# Shaping a helical minibinder against a DUF4913 protein

The target is a DUF4913 domain-containing protein from Actinomycetes, or possibly one domain of it. Its binding site is a largely helical surface that mixes hydrophobic and polar side chains.

Target sequence: MADSTPPPWVWTDLDPGKLERSWRDLADWVDWLEDAYAPWVLLPPCWPDHEGLRTELRMYWYWHRWVQRKAVNPIDGVRWHQELRRSAQAWRDLANCRHDPPMPHRQQIRAGERRRRDDYIAEAIRAETQTAPPALSASQQPASPQHQSSPQVQQFPDPR

The starting design is a three-helix minibinder of 63 residues: SSAAYDALRDAFVSTYQEARERGDFTPEDKAQLEEYLQEAIENSTDPSEVAMYEFMLDIVRRE

Here is the predicted structure of the unmutated complex.
Amino acid sequence: MADSTPPPWVWTDLDPGKLERSWRDLADWVDWLEDAYAPWVLLPPCWPDHEGLRTELRMYWYWHRWVQRKAVNPIDGVRWHQELRRSAQAWRDLANCRHDPPMPHRQQIRAGERRRRDDYIAEAIRAETQTAPPALSASQQPASPQHQSSPQVQQFPDPR
Amino acid sequence: SSAAYDALRDAFVSTYQEARERGDFTPEDKAQLEEYLQEAIENSTDPSEVAMYEFMLDIVRRE
């Protein structure tokens, strides 16, 4: 097997504490994304349970960090924006999933939506913790995603 | 919304200014950036998005 490293948004072998922090940081960033990209980004509270959706959100999160901190070509942010808008169209089908349909006027119901989202996040953390090998999580796994210099995402007052 | 477009404009201006200051932004790089932005304008149906791209294009063309 080639020794390729998985992309940083594919969270493998994180210890439980780091996994929890990464989920909290991702959730904070997704809150920013929904506010900043309304009405195009509309996610169900169950997004953490949809493996494909959460993987793409993780990818855009890491890519966004890179655009903000490391990109040297002015087009890089425009590329991120265009691809995000395309993906958001596909995400609308998932926003209509049967177990958590989109709510009208996110602002008016945001507290209830957040409670449901947080419940799904807690469940995702439990599931990913159960599949993480305990012996490997402490020794050789990235403690946090390597490309995000970690805490800068948490400082978002968006817009940054 | 406007917050997203403000963030994109700020990142573009900062990154463009840094590229010009480094001196590694060639006339070919500039032409490619102009072409990319012009195509983005032509393909967008969102007037606010178009205005953002036009702002960026104006900066590139002035400098």

The binder initially covers a hydrophobic patch formed by the target's Pro74, Ile75 and Val78, and a more polar stretch at target His81, Gln82 and Arg85. All structures and effects on binding here are a prediction model's presumably reasonable guesses, and none has been measured. Each round applies one or more swaps to the running best and is compared with it.

## Helix 1 and its neighbors

What happens with Leu8→Tyr and Tyr16→Val? In the binder's first helix, Leu8 rests against target His81 and Tyr16 against target Pro74. Predicted binding is far weaker, and the variant cannot be placed reliably on the target. Tyrosine may be too bulky at position 8, though this pair cannot separate the two effects.

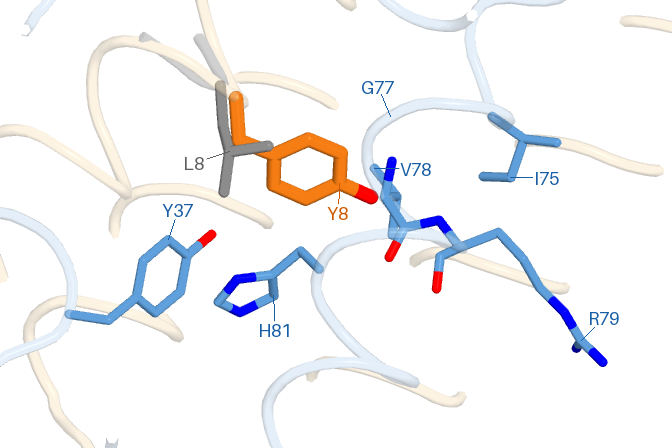
Leu8→Tyr is overlaid on the earlier pose, with the old side chain gray, the new one orange, and target residues including Tyr37, Val78 and His81 blue. In every panel, a dashed line is a polar contact in that particular model; the text goes by what most predictions agree on, which may be fewer bonds.

How do Ala3→Leu, Ala4→Val, Arg22→Trp and Leu33→Glu fare together? Ala3 has no steady partner, Ala4 touches target Ala36 and Tyr37, Arg22 hydrogen-bonds to the backbone of target Val72, and Leu33 covers target Pro74 and Ile75. Predicted affinity falls steeply, leaving no dependable complex. Pressing a charged glutamate against hydrophobic residues is one plausible cost.

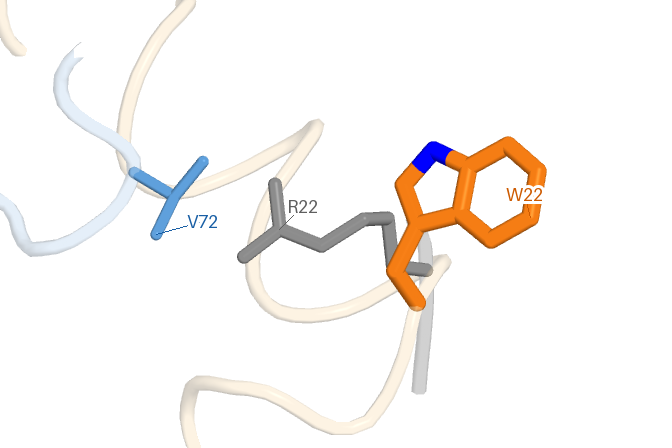
Arg22→Trp is laid onto the earlier pose beside target Val72.

What about Ala4→Phe, Tyr16→Leu, Met52→Ser and Tyr53→Thr? Ala4 sits against target Ala36 and Tyr37, and Tyr16 against target Pro74. In helix 3, Met52 grazes target His81 while Tyr53 lies across target Val78 and His81. This variant underperforms badly in silico, and its placement is uncertain. Phenylalanine may crowd a small space, while serine and threonine may leave gaps.

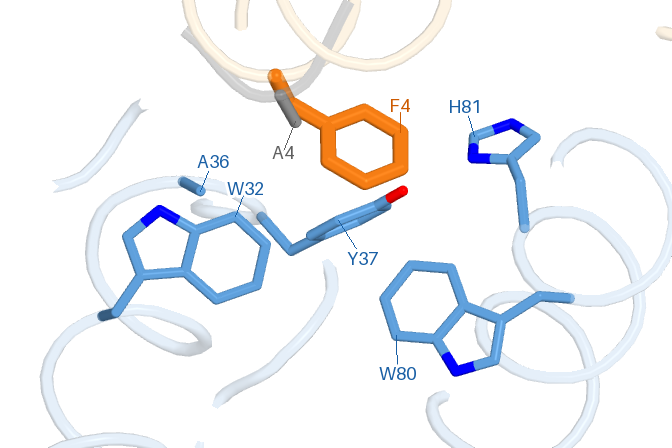
Ala4→Phe is superimposed on the earlier pose near target Trp32, Ala36 and Tyr37.

## Around the target's His81 and Arg85

What does Asp46→Lys do alone? This binder loop residue leans on target Trp40 and forms a salt bridge with target Arg85. The swap is predicted to diminish binding greatly, and no trustworthy arrangement emerges. Reversing the charge probably turns attraction to the arginine into repulsion.

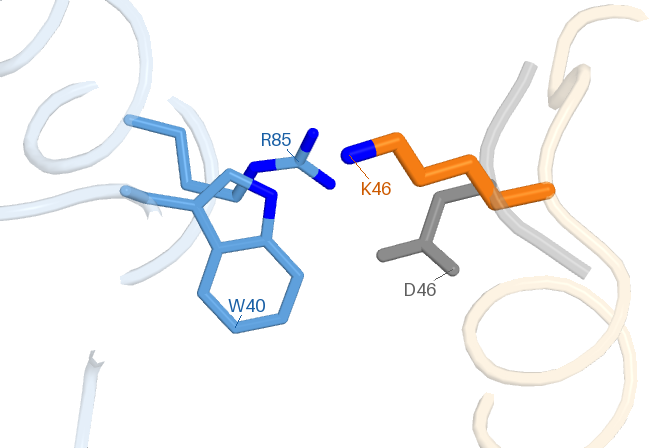
Asp46→Lys is shown with target Trp40 and Arg85.

How does the binder respond to Tyr5→Leu, Thr45→Ser, Glu49→Asp and Met56→His? Tyr5 touches target His81, Thr45 has no consistent contact, and Met56 meets target Val78. Glu49 lies against target His81, hydrogen-bonds to it, and forms a salt bridge with target Arg85. Predicted affinity is much lower, with the interface unresolved. The shorter aspartate might not reach its partners, and histidine might suit a valine neighbor poorly.

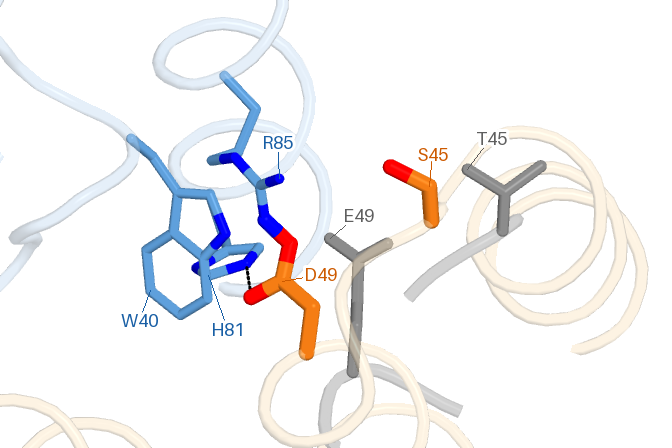
Glu49→Asp and Thr45→Ser appear with target Trp40, His81 and Arg85.

What follows from Tyr5→Asn with Asp6→Glu? Tyr5 rests on target His81, while Asp6 makes no lasting contact. Predicted binding is far weaker, and the model cannot settle on a complex. Losing the aromatic ring could matter in this design, but neither swap is tested alone.

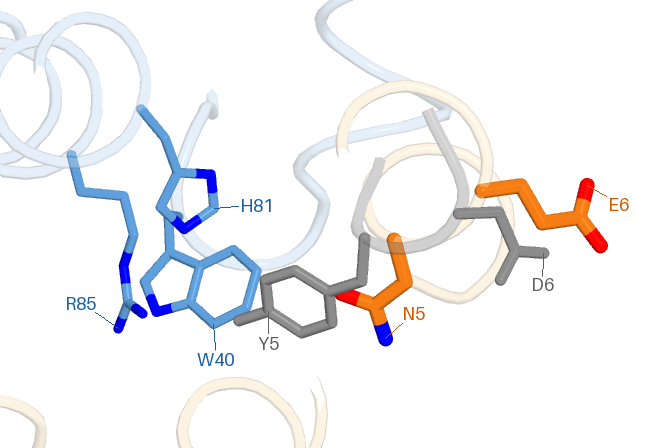
Tyr5→Asn and Asp6→Glu are drawn with target Trp40, His81 and Arg85.

Where do Tyr5→Gln, Leu8→Val, Tyr36→His and Glu49→Ile lead? Tyr5 and Leu8 touch target His81, and Glu49 engages target His81 and Arg85. Tyr36 spans target Ile75, Val78 and Gln82, hydrogen-bonding to the last. Predicted affinity falls sharply, with no reliable docking. Isoleucine cannot make glutamate's polar bonds, which may compound a loss of packing elsewhere.

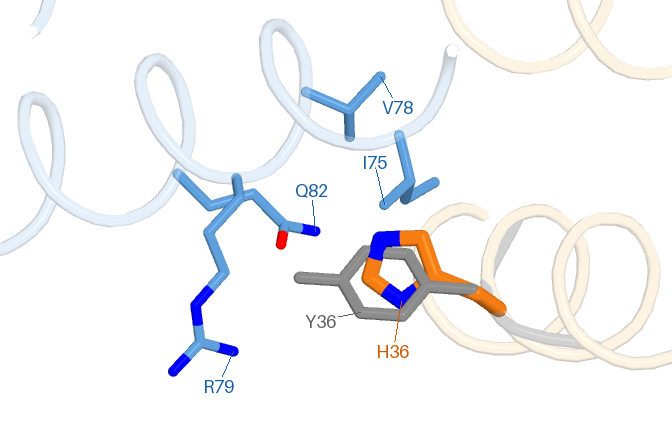
Tyr36→His is overlaid on the earlier pose near target Ile75, Val78, Arg79 and Gln82.

And Glu49→Gln by itself? Glu49 has its hydrogen bond to target His81 and its salt bridge to target Arg85. Predicted binding is much weaker, and the binder's position becomes uncertain. Glutamine has nearly the same shape and can still hydrogen-bond, so the missing negative charge is the likely cause. The starting design remains the running best.

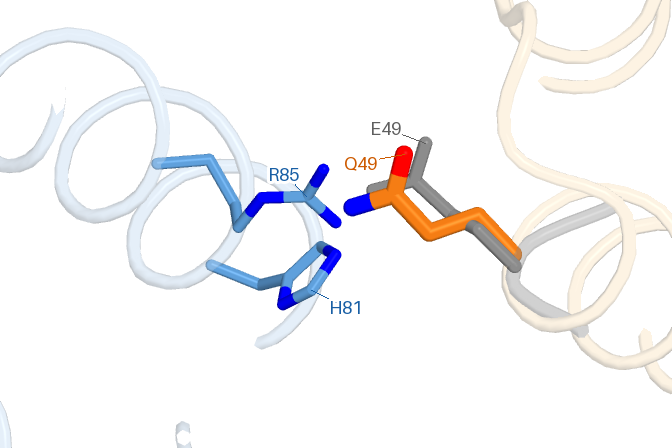
Glu49→Gln is laid onto the earlier pose beside target His81 and Arg85.

## Helices 1 and 2 along the target's surface

What comes of Leu33→Ile? In helix 2, Leu33 lies against target Pro74 and Ile75. The swap is predicted to boost binding greatly, and the variant becomes the running best. Ile33 keeps the same partners, while binder Phe25 loses contact with target Pro74. A subtly better fit is possible, but the contacts do not explain so large a gain.

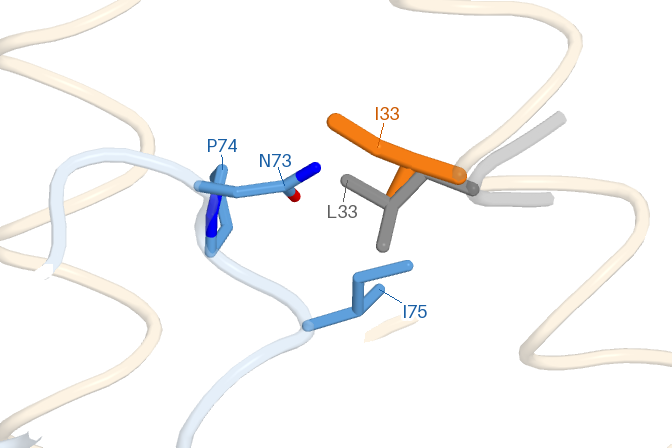
Leu33→Ile is shown with target Asn73, Pro74 and Ile75.

What does removing a hydroxyl through Tyr5→Phe do? In the running best, Tyr5 touches target Trp40 and His81 and hydrogen-bonds to target Arg85. Predicted affinity is about the same, so tyrosine stays. Phe5 preserves the ring contacts without the hydrogen bond, and binder Asp46 loses its salt bridge to target Arg85. Neither link seems essential here, which suggests that lysine at position 46 did more than remove a bridge.

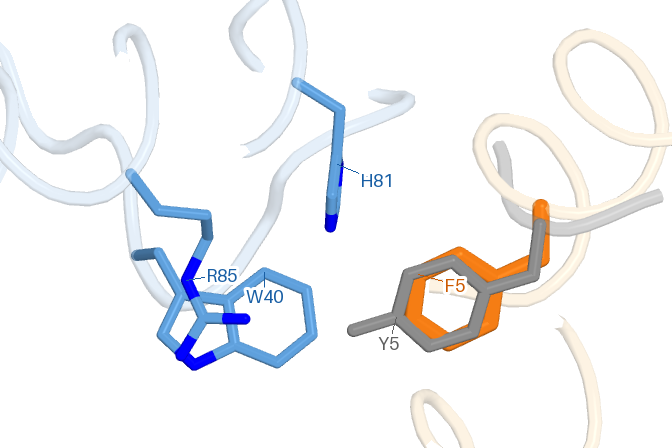
Tyr5→Phe appears beside target Trp40, His81 and Arg85.

How do Ala11→Thr and Thr15→Gln play out? Ala11 has no regular partner, while Thr15 sits against target Val72, Asn73 and Pro74. Predicted affinity rises, and both swaps are carried forward. Thr11 still makes no steady contact, but Gln15 keeps touching target Pro74 and hydrogen-bonds to the backbone of target Val67 and Ala71. The longer reach of its amide plausibly helps, although the round does not isolate it.

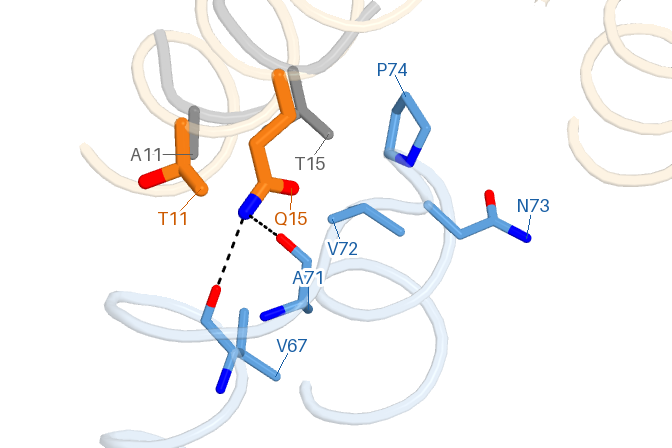
Thr15→Gln and Ala11→Thr are drawn with target residues including Val67, Ala71 and Pro74.

What if Tyr5→Asn is paired with Tyr36→Ala? Tyr5 now touches target His81 and hydrogen-bonds to target Arg85. Tyr36 covers target Ile75, Val78, Arg79 and Gln82, hydrogen-bonding to that glutamine. Predicted binding is essentially unchanged, and the pair is not kept.

Asn5 only brushes target His81, and Ala36 reaches only target Ile75. Binder Gln15 loses its bond to target Ala71, and binder Ile33 its contact with target Ile75. Meanwhile, binder Leu8 meets target Gly77 and binder Glu39 forms a salt bridge with target Arg79, which may offset the losses.

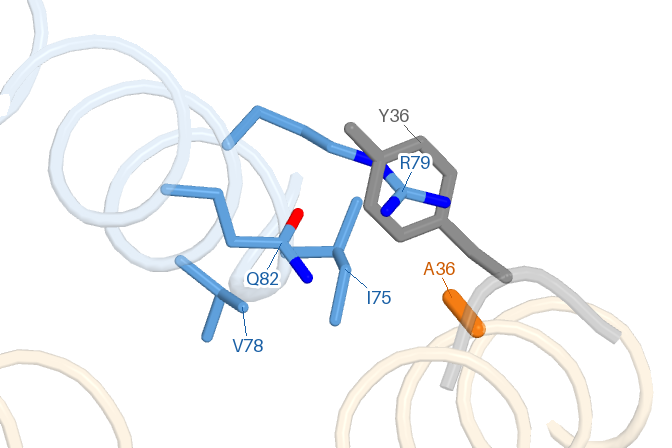
Tyr36→Ala is shown with target Ile75, Val78, Arg79 and Gln82.

## Facing the target's Pro74 and Ile75

How does Ile33→Met compare? Ile33 nestles against target Pro74 and Ile75. Predicted affinity holds roughly level, and isoleucine remains. Methionine touches the same residues, perhaps because its flexible hydrophobic chain can adapt to the patch.

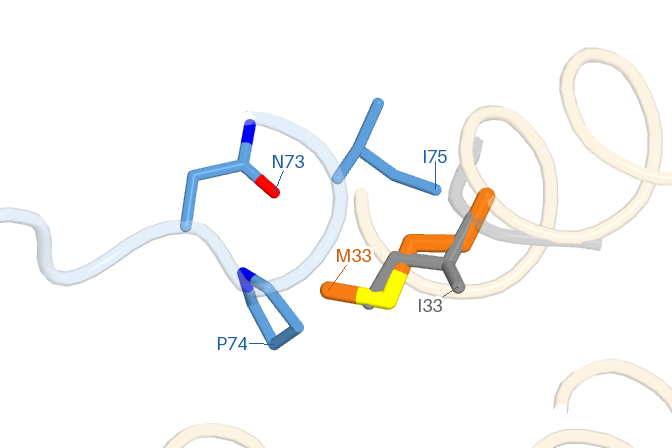
Ile33→Met appears with target Asn73, Pro74 and Ile75.

What does Ile33→Leu do now that Thr11 and Gln15 are present? The isoleucine's partners are again target Pro74 and Ile75. Predicted binding is weaker, so Ile33 stays. Leucine retains both partners, and binder Ser1 picks up a contact with target Ala36. Since unbranched methionine matches isoleucine, leucine's forked tip may simply fit less comfortably, a difference the contacts do not reveal.

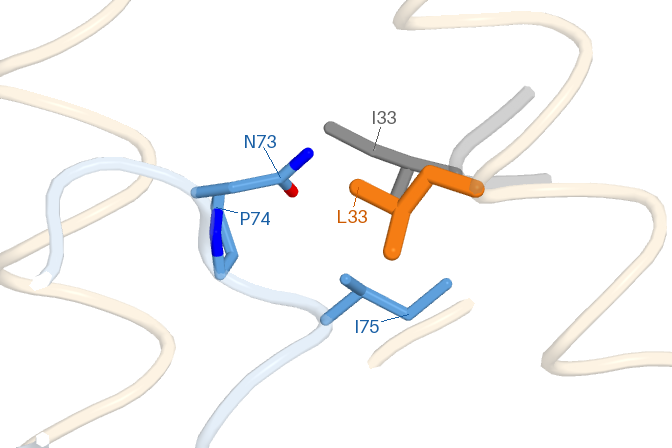
Ile33→Leu is drawn beside target Asn73, Pro74 and Ile75.

## The face and edges of helix 1

What results from Tyr5→Arg, Phe12→Met, Arg22→Ser and Leu37→Ala? Tyr5 engages target His81 and Arg85, and Phe12 rests on target Pro74. Arg22 just skims target Val72, as Leu37 does target Val78. The variant underperforms by a wide margin in silico and has no convincing placement. Arg5 might repel target Arg85, and the smaller replacements could loosen packing.

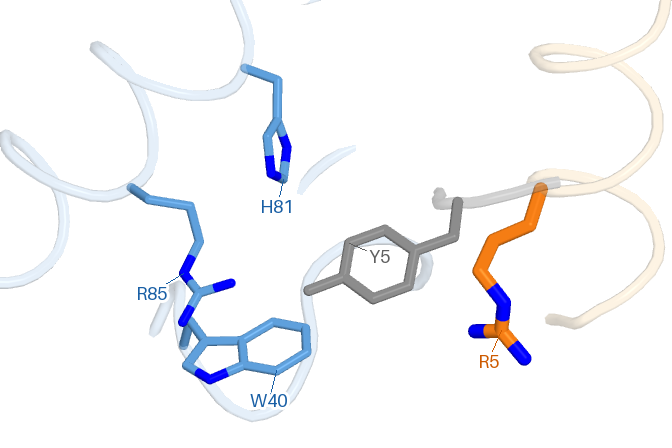
Tyr5→Arg is superimposed on the earlier pose near target Trp40, His81 and Arg85.

How about Leu8→Tyr with Gln15→Ser? Leu8 touches target His81, while Gln15 meets target Pro74 and bonds to the backbone of target Val67 and Ala71. Predicted affinity is far lower, and the complex is ill defined. Serine is probably too short for those bonds, and tyrosine may crowd the interface.

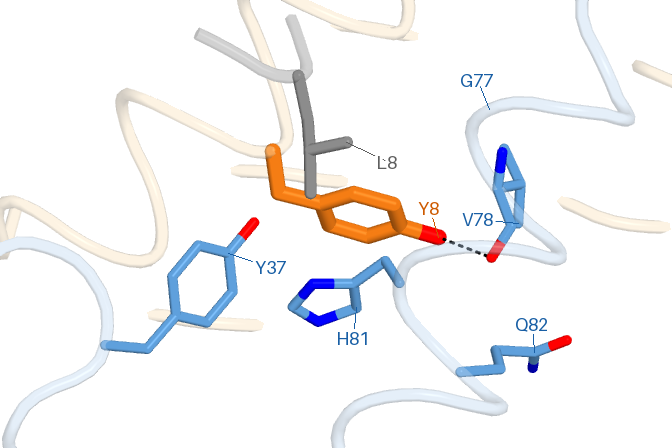
Leu8→Tyr is shown among target Tyr37, Gly77, Val78, His81 and Gln82.

What do Ala7→Glu, Tyr16→Val, Asp29→Phe and Thr45→Asp do together? Of the old residues, only Tyr16 has a steady contact, with target Pro74. Predicted binding is stronger, and all four swaps join the running best.

Glu7 lies against target Trp32 and hydrogen-bonds to target His64 and Gln68. Phe29 covers target Asn73 and Pro74, Val16 still reaches that proline, and Asp45 has no stable partner. New polar bonds and added hydrophobic cover may both contribute. Val16's presence here also hints that Leu8→Tyr was the trouble in the first round, though the surrounding sequence differs.

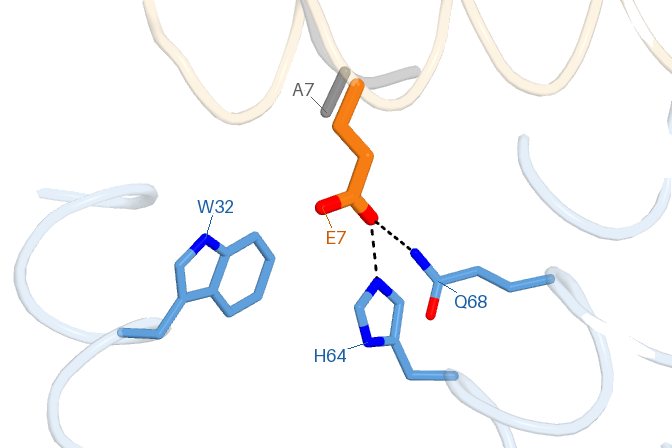
Ala7→Glu appears with target Trp32, His64 and Gln68.

## The whole interface

That variant is the overall best, with far stronger predicted binding than the start. It carries Ala7→Glu, Ala11→Thr, Thr15→Gln, Tyr16→Val, Asp29→Phe, Leu33→Ile and Thr45→Asp.

Final sequence: SSAAYDELRDTFVSQVQEARERGDFTPEFKAQIEEYLQEAIENSDDPSEVAMYEFMLDIVRRE

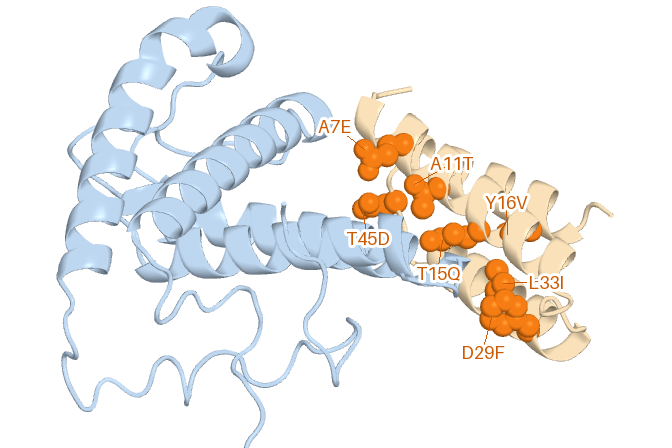
The final complex shows the target in pale blue and the binder in pale orange, with side chains that differ from the start as orange spheres.

The predictions favor hydrophobic cover over the target's Pro74, Ile75 and Val78. Binder Phe12, Val16, Phe29 and Ile33 surround the proline, while Tyr36, Leu37, Tyr53 and Met56 cover the rest. Shape appears to matter at binder position 33, where isoleucine is preferred to leucine and methionine does about as well as isoleucine.

At target His81 and Arg85, the clearest preference is for negatively charged Glu49 on the binder. The predictions also favor designs with long polar side chains at binder positions 7 and 15, with glutamate reaching target His64 and Gln68 and glutamine reaching the target backbone, though both arrive alongside other swaps. Binder Tyr5 and Tyr36 look replaceable in an improved design, despite their contacts.

The swaps most clearly to avoid are Asp46→Lys and Glu49→Gln, which add positive charge or remove negative charge beside target Arg85. More tentatively, since the evidence comes from combined swaps, the predictions favor keeping bulky aromatics out of binder positions 4 and 8, arginine out of position 5, and charge out of position 33.